# A nanobody against a Fournierella DUF3343 domain-containing protein

Target sequence: MRPKQQRIVLAFSSTAAALEFESKAETAGFTGRLFPVPSSITAGCGLAWQESTEHSDALRLFLQEHDFGEVKWVEMLV

Starting nanobody, numbered sequentially along the chain: QVQLQESGGGLVQAGGSLRLSCAASGNPYLLPIMGWYRQAPGKEREFVAAINRKGNTNYADSVKGRFTISRDNAKNTVYLQMNSLKPEDTAVYYCASLPAGYWGQGTQVTVSS

Folding the sequences together gives this model.
Amino acid sequence: MRPKQQRIVLAFSSTAAALEFESKAETAGFTGRLFPVPSSITAGCGLAWQESTEHSDALRLFLQEHDFGEVKWVEMLV
Amino acid sequence: QVQLQESGGGLVQAGGSLRLSCAASGNPYLLPIMGWYRQAPGKEREFVAAINRKGNTNYADSVKGRFTISRDNAKNTVYLQMNSLKPEDTAVYYCASLPAGYWGQGTQVTVSS
């Protein structure tokens, strides 16, 4: 059992976008992972990415550099 | 492996300017986002500025309007232009890759009043 932590959750409009994000984010050195999108988030697919809040500035710049379509950004306990 | 080397630090009077450089070597194509952090004596290291390969930037509120980050992708070099320097800007400035966590050795900036 792992206690929940405040993390950045990205929700994607399609599975293709989520998988492309995962591939590029891992190459760029992000340490998060895909997981089932929380029910509180309305998204176009069932996958979301969770990331450490300490990477917030890098993640924002990363999203500006790439086109993953519409991406929702939510900070929440997961 | 990636190596980061800062240069351009020094002593400057308040109101003055300095330009820091950070040269990346080794395997630098793994550095899509580069940034600067600083650490003053007795304080925690703090974020200063970051830039992606397309030139989008983000700044700490304390330096906005005074500092400008830029990069030359062909030279694998990132710059920090520091204007209107204040004594509270005195710190060791570190170049870093984000989020991968490669760090340079640091360069001292000292702003005298």
């Amino acid at each position: 059992m792992r206690p929940k932590q405040q993390r950045i959750v990205l929700a994607f409009s399609s599975t293709a976008a989520a998988l492309e994000f995962e591939s590029k984010a891992e190459t760029a050195g992000f340490t998060g992972r895909l997981f089932p999108v929380p029910s509180s988030i309305t998204a176009g697919c069932g996958l979301a990415w969770q990331e450490s809040t300490e990477h917030s500035d890098a993640l924002r710049l990363f999203l500006q550099e790439h086109d993953f379509g519409e991406v929702k950004w939510v900070e929440m306990l997961v | 492996q990636v190596q980061l080397q800062e240069s351009g630090g020094g002593l400057v009077q308040a109101g003055g300017s300095l330009r820091l450089s950070c040269a990346a070597s080794g395997n630098p194509y793994l550095l899509p986002i580069m940034g600067w952090y600083r650490q003053a004596p007795g304080k925690e290291r703090e974020f200063v500025a970051a830039i992606n390969r397309k030139g989008n930037t983000n700044y700490a509120d304390s330096v906005k309007g005074r500092f400008t980050i830029s990069r030359d992708n062909a030279k694998n070099t990132v710059y920090l232009q520091m204007n209107s320097l204040k004594p509270e800007d005195t710190a060791v400035y570190y170049c870093a890759s984000l989020p991968a966590g490669y760090w340079g050795q640091g360069t001292q900036v000292t702003v005298s009043s």

All structures and binding changes described here are computed predictions, not experimental observations.

## CDR2 and the helix it faces

What does the nanobody swap N52→L do to affinity for the target? It sharply reduces predicted affinity. In the starting design, our first reference, N52 of CDR2 hydrogen-bonds to the backbone of target L61 and rests against target E65. Leucine is similar in size but cannot make that bond, which may explain why the variant has no reliable modelled pose.

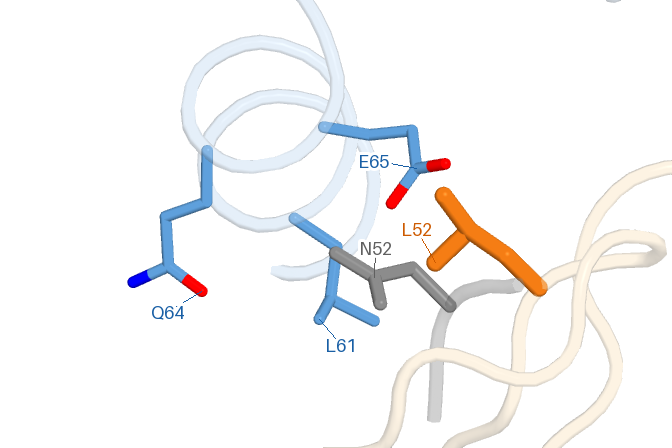
N52→L near target L61, Q64 and E65, with the old side chain gray, the new one orange and target residues blue. Only one of the repeated predictions is pictured each time, with dashes for its possible hydrogen bonds; some don't hold up in repeat predictions, and the text doesn't count them.

How is the thermodynamic favourability of binding affected by N58→L? It goes up in the prediction, and this variant becomes the reference. Binder N58, in CDR2, hydrogen-bonds to target D57 and touches target L61. Leucine gives up the bond but lies against both residues, while framework F47 loses its contact with D57. The hydrogen bond appears dispensable, perhaps because water can satisfy these polar groups equally well.

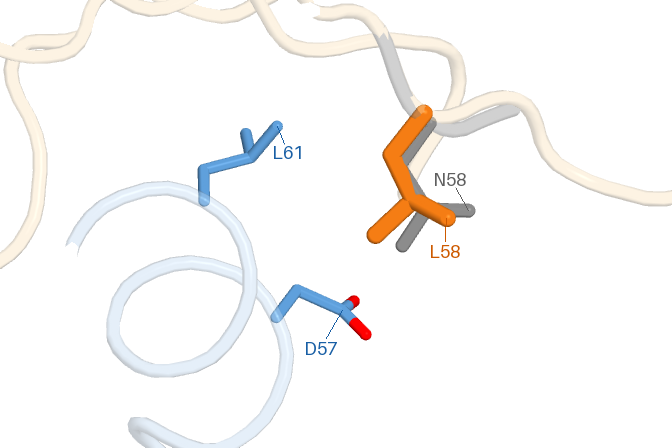
N58→L beside target D57 and L61.

What happens to binding with I51→S/N56→Y/L98→F? It likely drops steeply. In CDR2, I51 only grazes target L61 and N56 sits against target Q64, while L98 in CDR3 brushes target A28 and A58. The swaps remove a hydrophobic side chain and add two bulky rings. No dependable pose emerges, and the effects of the three cannot be separated.

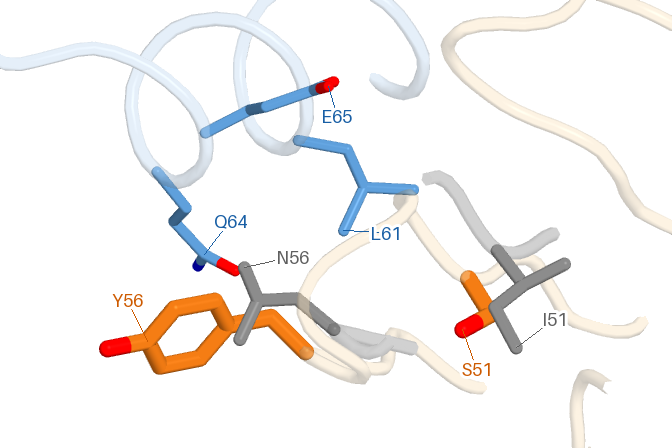
N56→Y and I51→S, with target L61, Q64 and E65.

What does A50→S/K54→Y/L58→I do to affinity? It is predicted to reduce it greatly. All three lie in CDR2: A50 lightly touches target L61, K54 meets target E65, and L58 covers target D57 and L61. Losing a positive charge beside a glutamate could hurt, as could a new hydroxyl or altered branching beside L61, but the variant cannot be placed well enough to tell.

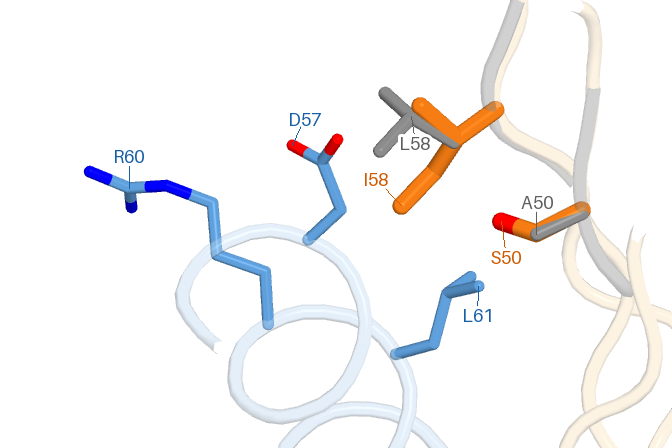
L58→I and A50→S laid onto the earlier design's pose, with target D57, R60 and L61.

How is the favourability of binding affected by I33→V/N56→E/T57→S? The computed favourability goes down, and the pose becomes uncertain. I33 in CDR1 nestles against target A58, L61 and F62, a hydrophobic patch that the shorter valine may fill less well. However, glutamate also brings a negative charge to the position facing target Q64, and binder T57, which skims L61, loses a methyl group. Any of these could contribute.

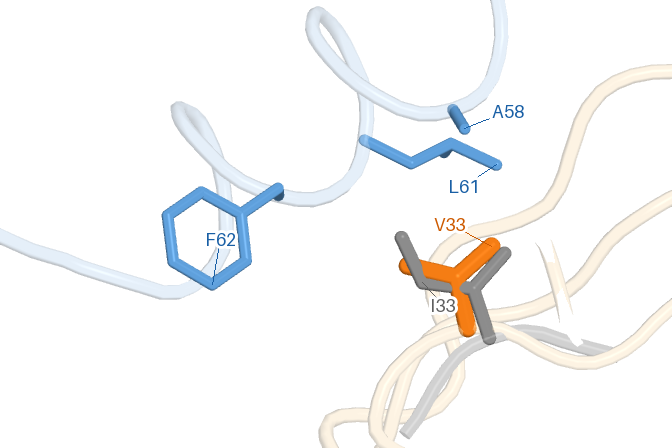
I33→V against target A58, L61 and F62.

What happens to binding in the L58→G variant? It likely stays about the same, and the reference keeps its leucine. Glycine loses the packing against target D57 and retains only a faint touch on target L61. Elsewhere, binder F47 regains contact with D57 and binder R53 loses its salt bridge to target E65. Since the whole side chain can go at little cost, position 58 does not seem to require hydrophobic bulk.

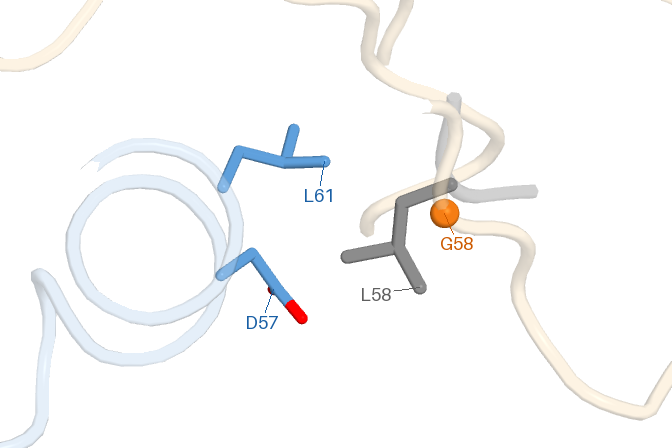
L58→G beside target D57 and L61.

## CDR3 and the target's loops

What does N56→D/L98→P/P99→V do to affinity? It cuts predicted affinity heavily, leaving no trustworthy pose. P99 in CDR3 lies against the target loop residues G29, F30 and H55. Shifting the proline one place earlier probably reshapes CDR3 and removes L98's light contact with target A28 and A58. Aspartate also adds a charge by target Q64, so the loss cannot be assigned to CDR3 alone.

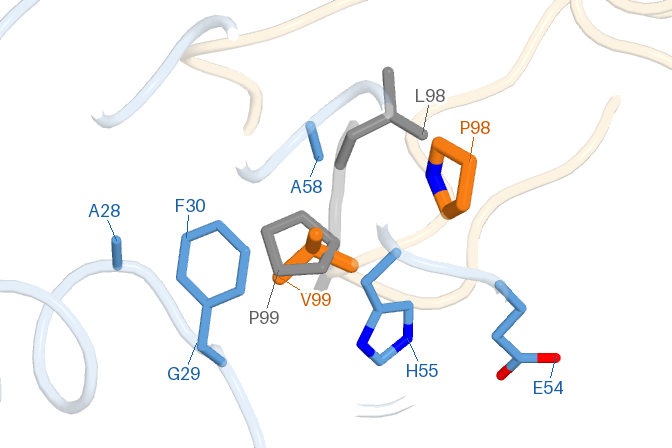
P99→V and L98→P, with target A28, G29, F30, E54, H55 and A58.

How is the favourability of binding affected by P99→I alone? It goes down in the model. Isoleucine is hydrophobic like proline, yet the contacts with target G29, F30 and H55 give way to an unresolved pose. Proline's compact ring restricts its own backbone, so it may hold CDR3 in a shape that suits these loops.

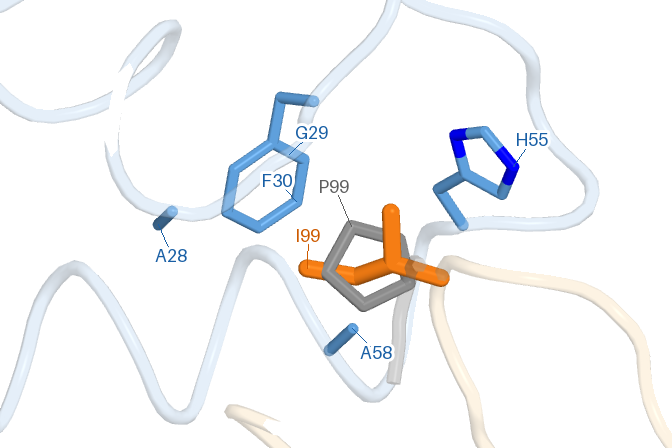
P99→I near target A28, G29, F30, H55 and A58.

What happens to binding with A50→S/N56→T/P99→L? It likely falls a long way, with no settled pose. Serine adds polarity beside target L61, threonine replaces the amide facing target Q64, and leucine replaces the ring against target G29, F30 and H55. The result is consistent with a need for proline, although the two CDR2 swaps may share responsibility.

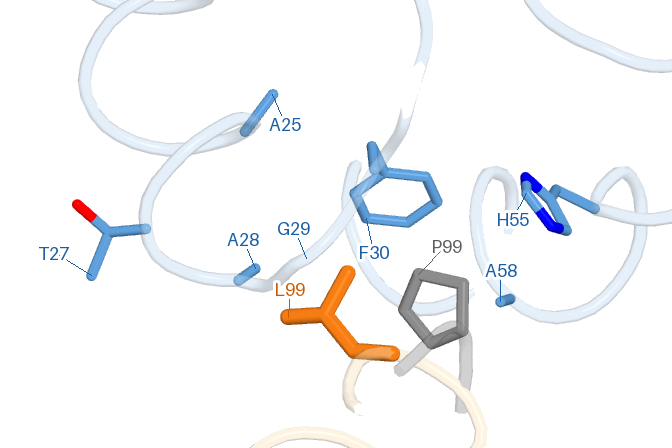
P99→L laid onto the earlier design's pose, with target A25, T27, A28, G29, F30, H55 and A58.

## CDR1, CDR2 and the target's acidic residues

What does Y29→D/P32→A/K54→R do to affinity? It raises predicted affinity substantially, and all three swaps enter the reference. In CDR1, Y29 has no consistent target contact, whereas D29 rests against target T27. P32, which lay against target A28, becomes an alanine that just reaches target E65.

In CDR2, R54 keeps lysine's contact with E65 and adds a hydrogen bond to its backbone, while binder N52 gains packing against target L61. Removing a proline and a large ring may let CDR1 settle differently, but no swap can be credited individually.

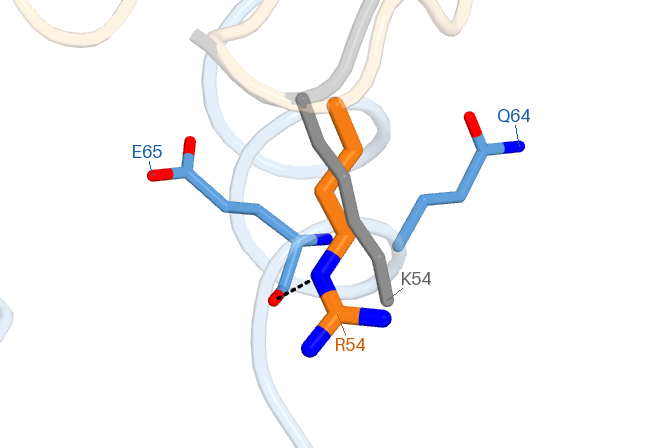
K54→R beside target Q64 and E65.

How is the favourability of binding affected by N52→K/N56→P/L58→M? The predicted favourability goes far down, and no clear pose remains. Lysine replaces the short amide that bonds to the backbone of target L61 and touches target E65. Proline constrains CDR2 opposite target Q64, and methionine replaces leucine beside target D57. The earlier single swap makes N52 a suspect, though it is not isolated here.

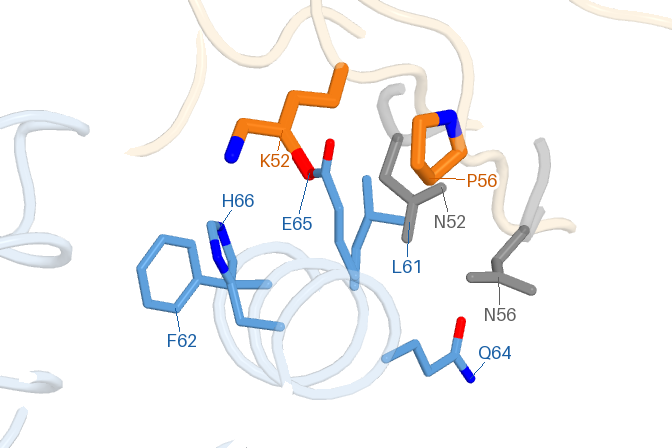
N52→K and N56→P, with target L61, F62, Q64, E65 and H66.

What happens to binding with N56→K/L58→E/P99→L? It likely weakens severely, and the model finds no convincing arrangement. Glutamate at binder position 58 would face target D57, where like charges should repel. The variant also gives up N56 against target Q64 and the proline against target G29, F30, H55 and A58, so repulsion is only one possible cause.

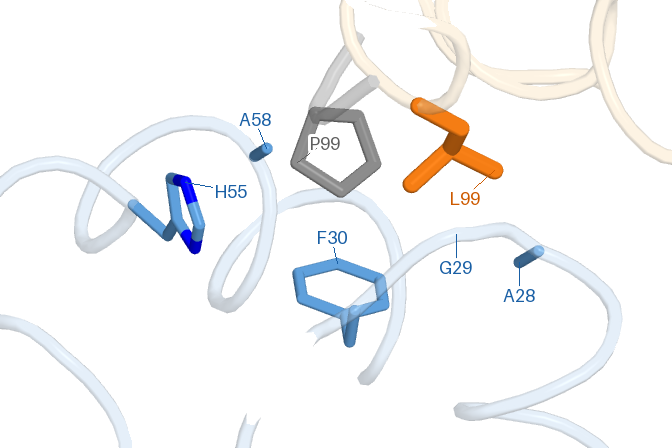
P99→L laid onto the earlier design's pose, with target A28, G29, F30, H55 and A58.

What does L31→R/R54→K/L58→K do to affinity? It raises it in the prediction, making this variant the reference. K58 keeps leucine's contact with target D57 and adds a salt bridge. K54 holds the same packing and backbone hydrogen bond with target E65 as arginine did, and binder R53 gains a backbone hydrogen bond to E65. Position 31 in CDR1 has no lasting target contact before or after. The new charge pair is a plausible source of the gain, but it is not tested alone.

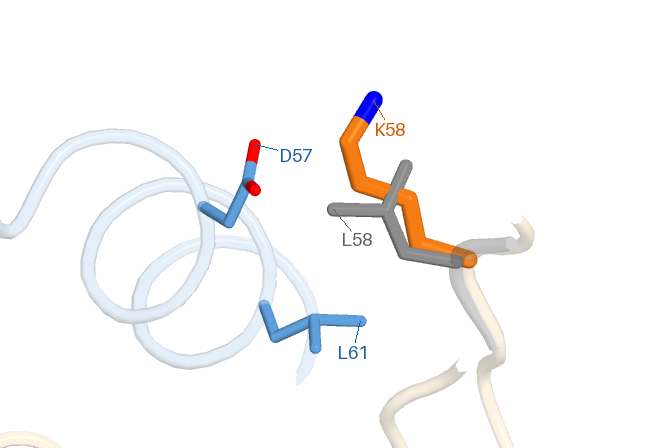
L58→K beside target D57 and L61.

How is the favourability of binding affected by D29→Y/L30→I/K54→H? It is computed to go down markedly, with no reliable pose. Tyrosine returns in place of the aspartate touching target T27, and isoleucine replaces a leucine that skims target T27, A28 and G29. Histidine is shorter than lysine and mostly uncharged, so it may suit target E65 less well. Either loop could be responsible.

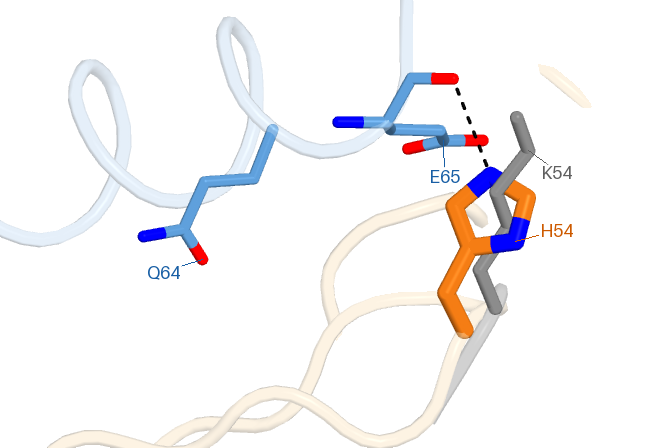
K54→H beside target Q64 and E65.

What happens to binding in the A50→N variant? It likely suffers a large drop. Binder A50 makes only slight contact with target L61, yet this one swap leaves the pose undetermined. A larger, polar side chain may be hard to accommodate beside that leucine. Both earlier variants with serine here also fared badly in the model, though they carried other swaps.

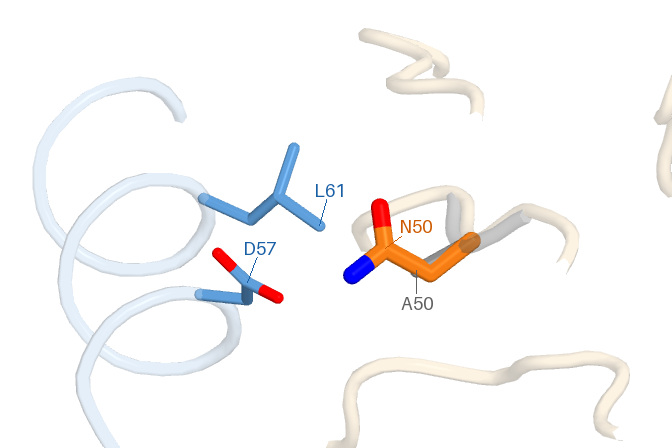
A50→N laid onto the earlier design's pose, with target D57 and L61.

What does D29→S/L30→Y/K54→R do to affinity? It lowers predicted affinity greatly. S29 still touches target T27, Y30 lies more fully against target A28 and G29 than leucine did, and R54 keeps the contacts with target E65. Binder R53 loses its backbone hydrogen bond to E65, but these contacts hardly account for so large a fall. Arginine at 54 served in an earlier reference, which points tentatively to the CDR1 swaps.

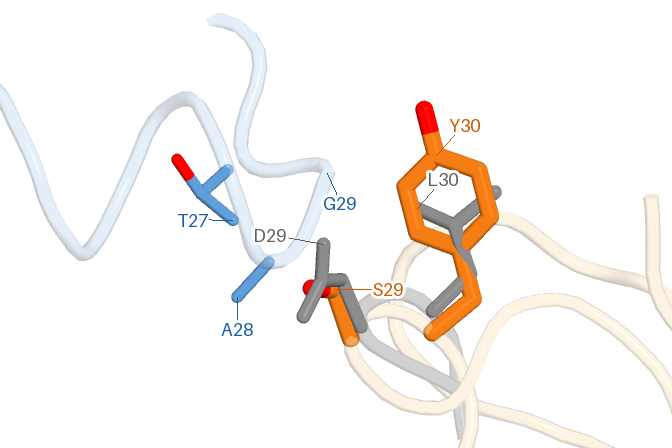
L30→Y and D29→S, with target T27, A28 and G29.

## CDR3 and neighbouring contacts

How is the favourability of binding affected by A32→V/N56→D/P99→M? It goes down steeply in the model, and the variant cannot be positioned with confidence. Valine adds bulk where A32 just reaches target E65, aspartate puts a charge by target Q64, and flexible methionine replaces the proline against target G29, F30 and H55. Their separate effects are unknown.

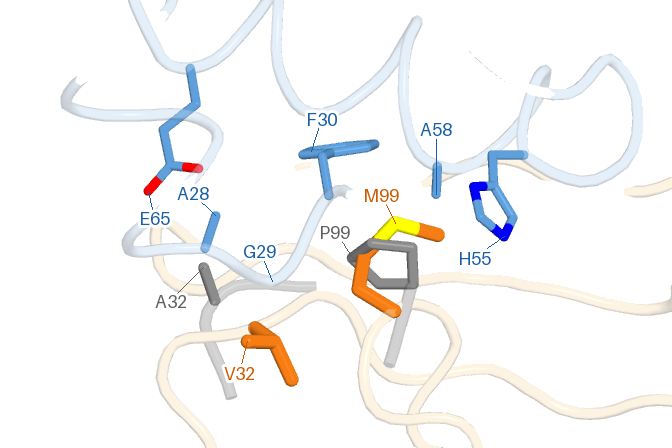
P99→M and A32→V, with target A28, G29, F30, H55, A58 and E65.

What happens to binding in the L98→Y variant? It likely goes down. Tyrosine makes the same glancing contacts with target A28 and A58 as leucine, so its larger ring gains nothing visible. The contacts do not explain the loss, though an effect on the shape of CDR3 is possible.

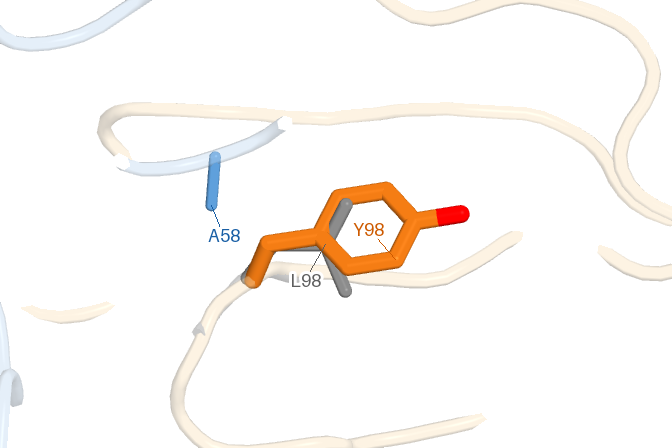
L98→Y beside target A58.

What does P99→V alone do to affinity? It reduces predicted affinity by a wide margin. Valine still lies against target G29, F30 and H55, and binder L98 even gains closer contact with target A58. Touching the same residues is evidently not enough. As with isoleucine, the missing feature may be proline's backbone restraint or the exact fit of its ring.

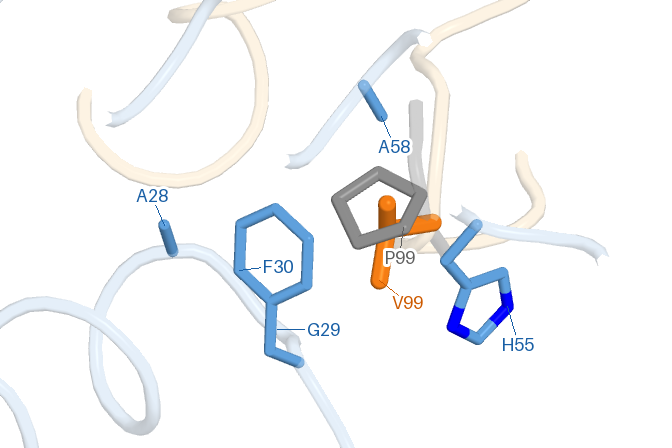
P99→V near target A28, G29, F30, H55 and A58.

## The whole interface

The best design is the reference produced by L31→R/R54→K/L58→K. It differs from the start by Y29→D/L31→R/P32→A/N58→K, has a confidently modelled interface, and is predicted to bind far better.

Final sequence: QVQLQESGGGLVQAGGSLRLSCAASGNPDLRAIMGWYRQAPGKEREFVAAINRKGNTKYADSVKGRFTISRDNAKNTVYLQMNSLKPEDTAVYYCASLPAGYWGQGTQVTVSS

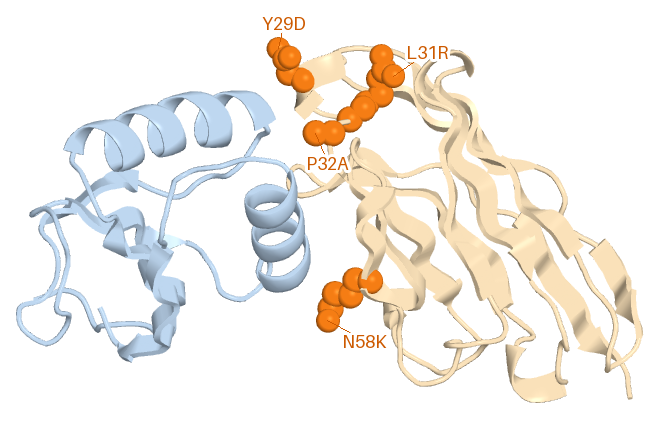
The final complex, with the target pale blue, the binder pale orange and the side chains that differ from the start as orange spheres.

The predictions favor a binder that covers the target's hydrophobic A58, L61 and F62 with an aliphatic side chain, here I33, and meets the flanking acidic residues with positive ones. Lysine at binder position 58 pairs with target D57, although leucine and glycine are tolerated. Lysine or arginine at 54 suits target E65, which binder R53 also contacts.

The clearest preferences, supported by single swaps, are for binder N52 bonding to the backbone of target L61, a small nonpolar A50 beside that leucine, and P99 against target G29, F30 and H55. Binder D29 at target T27, together with A32, belongs to the most helpful combination, though neither is tested alone. N56 opposite target Q64 is worth keeping with similar caution, since every variant replacing it does worse but also carries other swaps.

The predictions argue against replacing N52 or P99, putting a larger polar residue at 50, or placing an aromatic ring at 98. Less firmly, they discourage an acid facing target D57 and the loss of the positive charge facing target E65.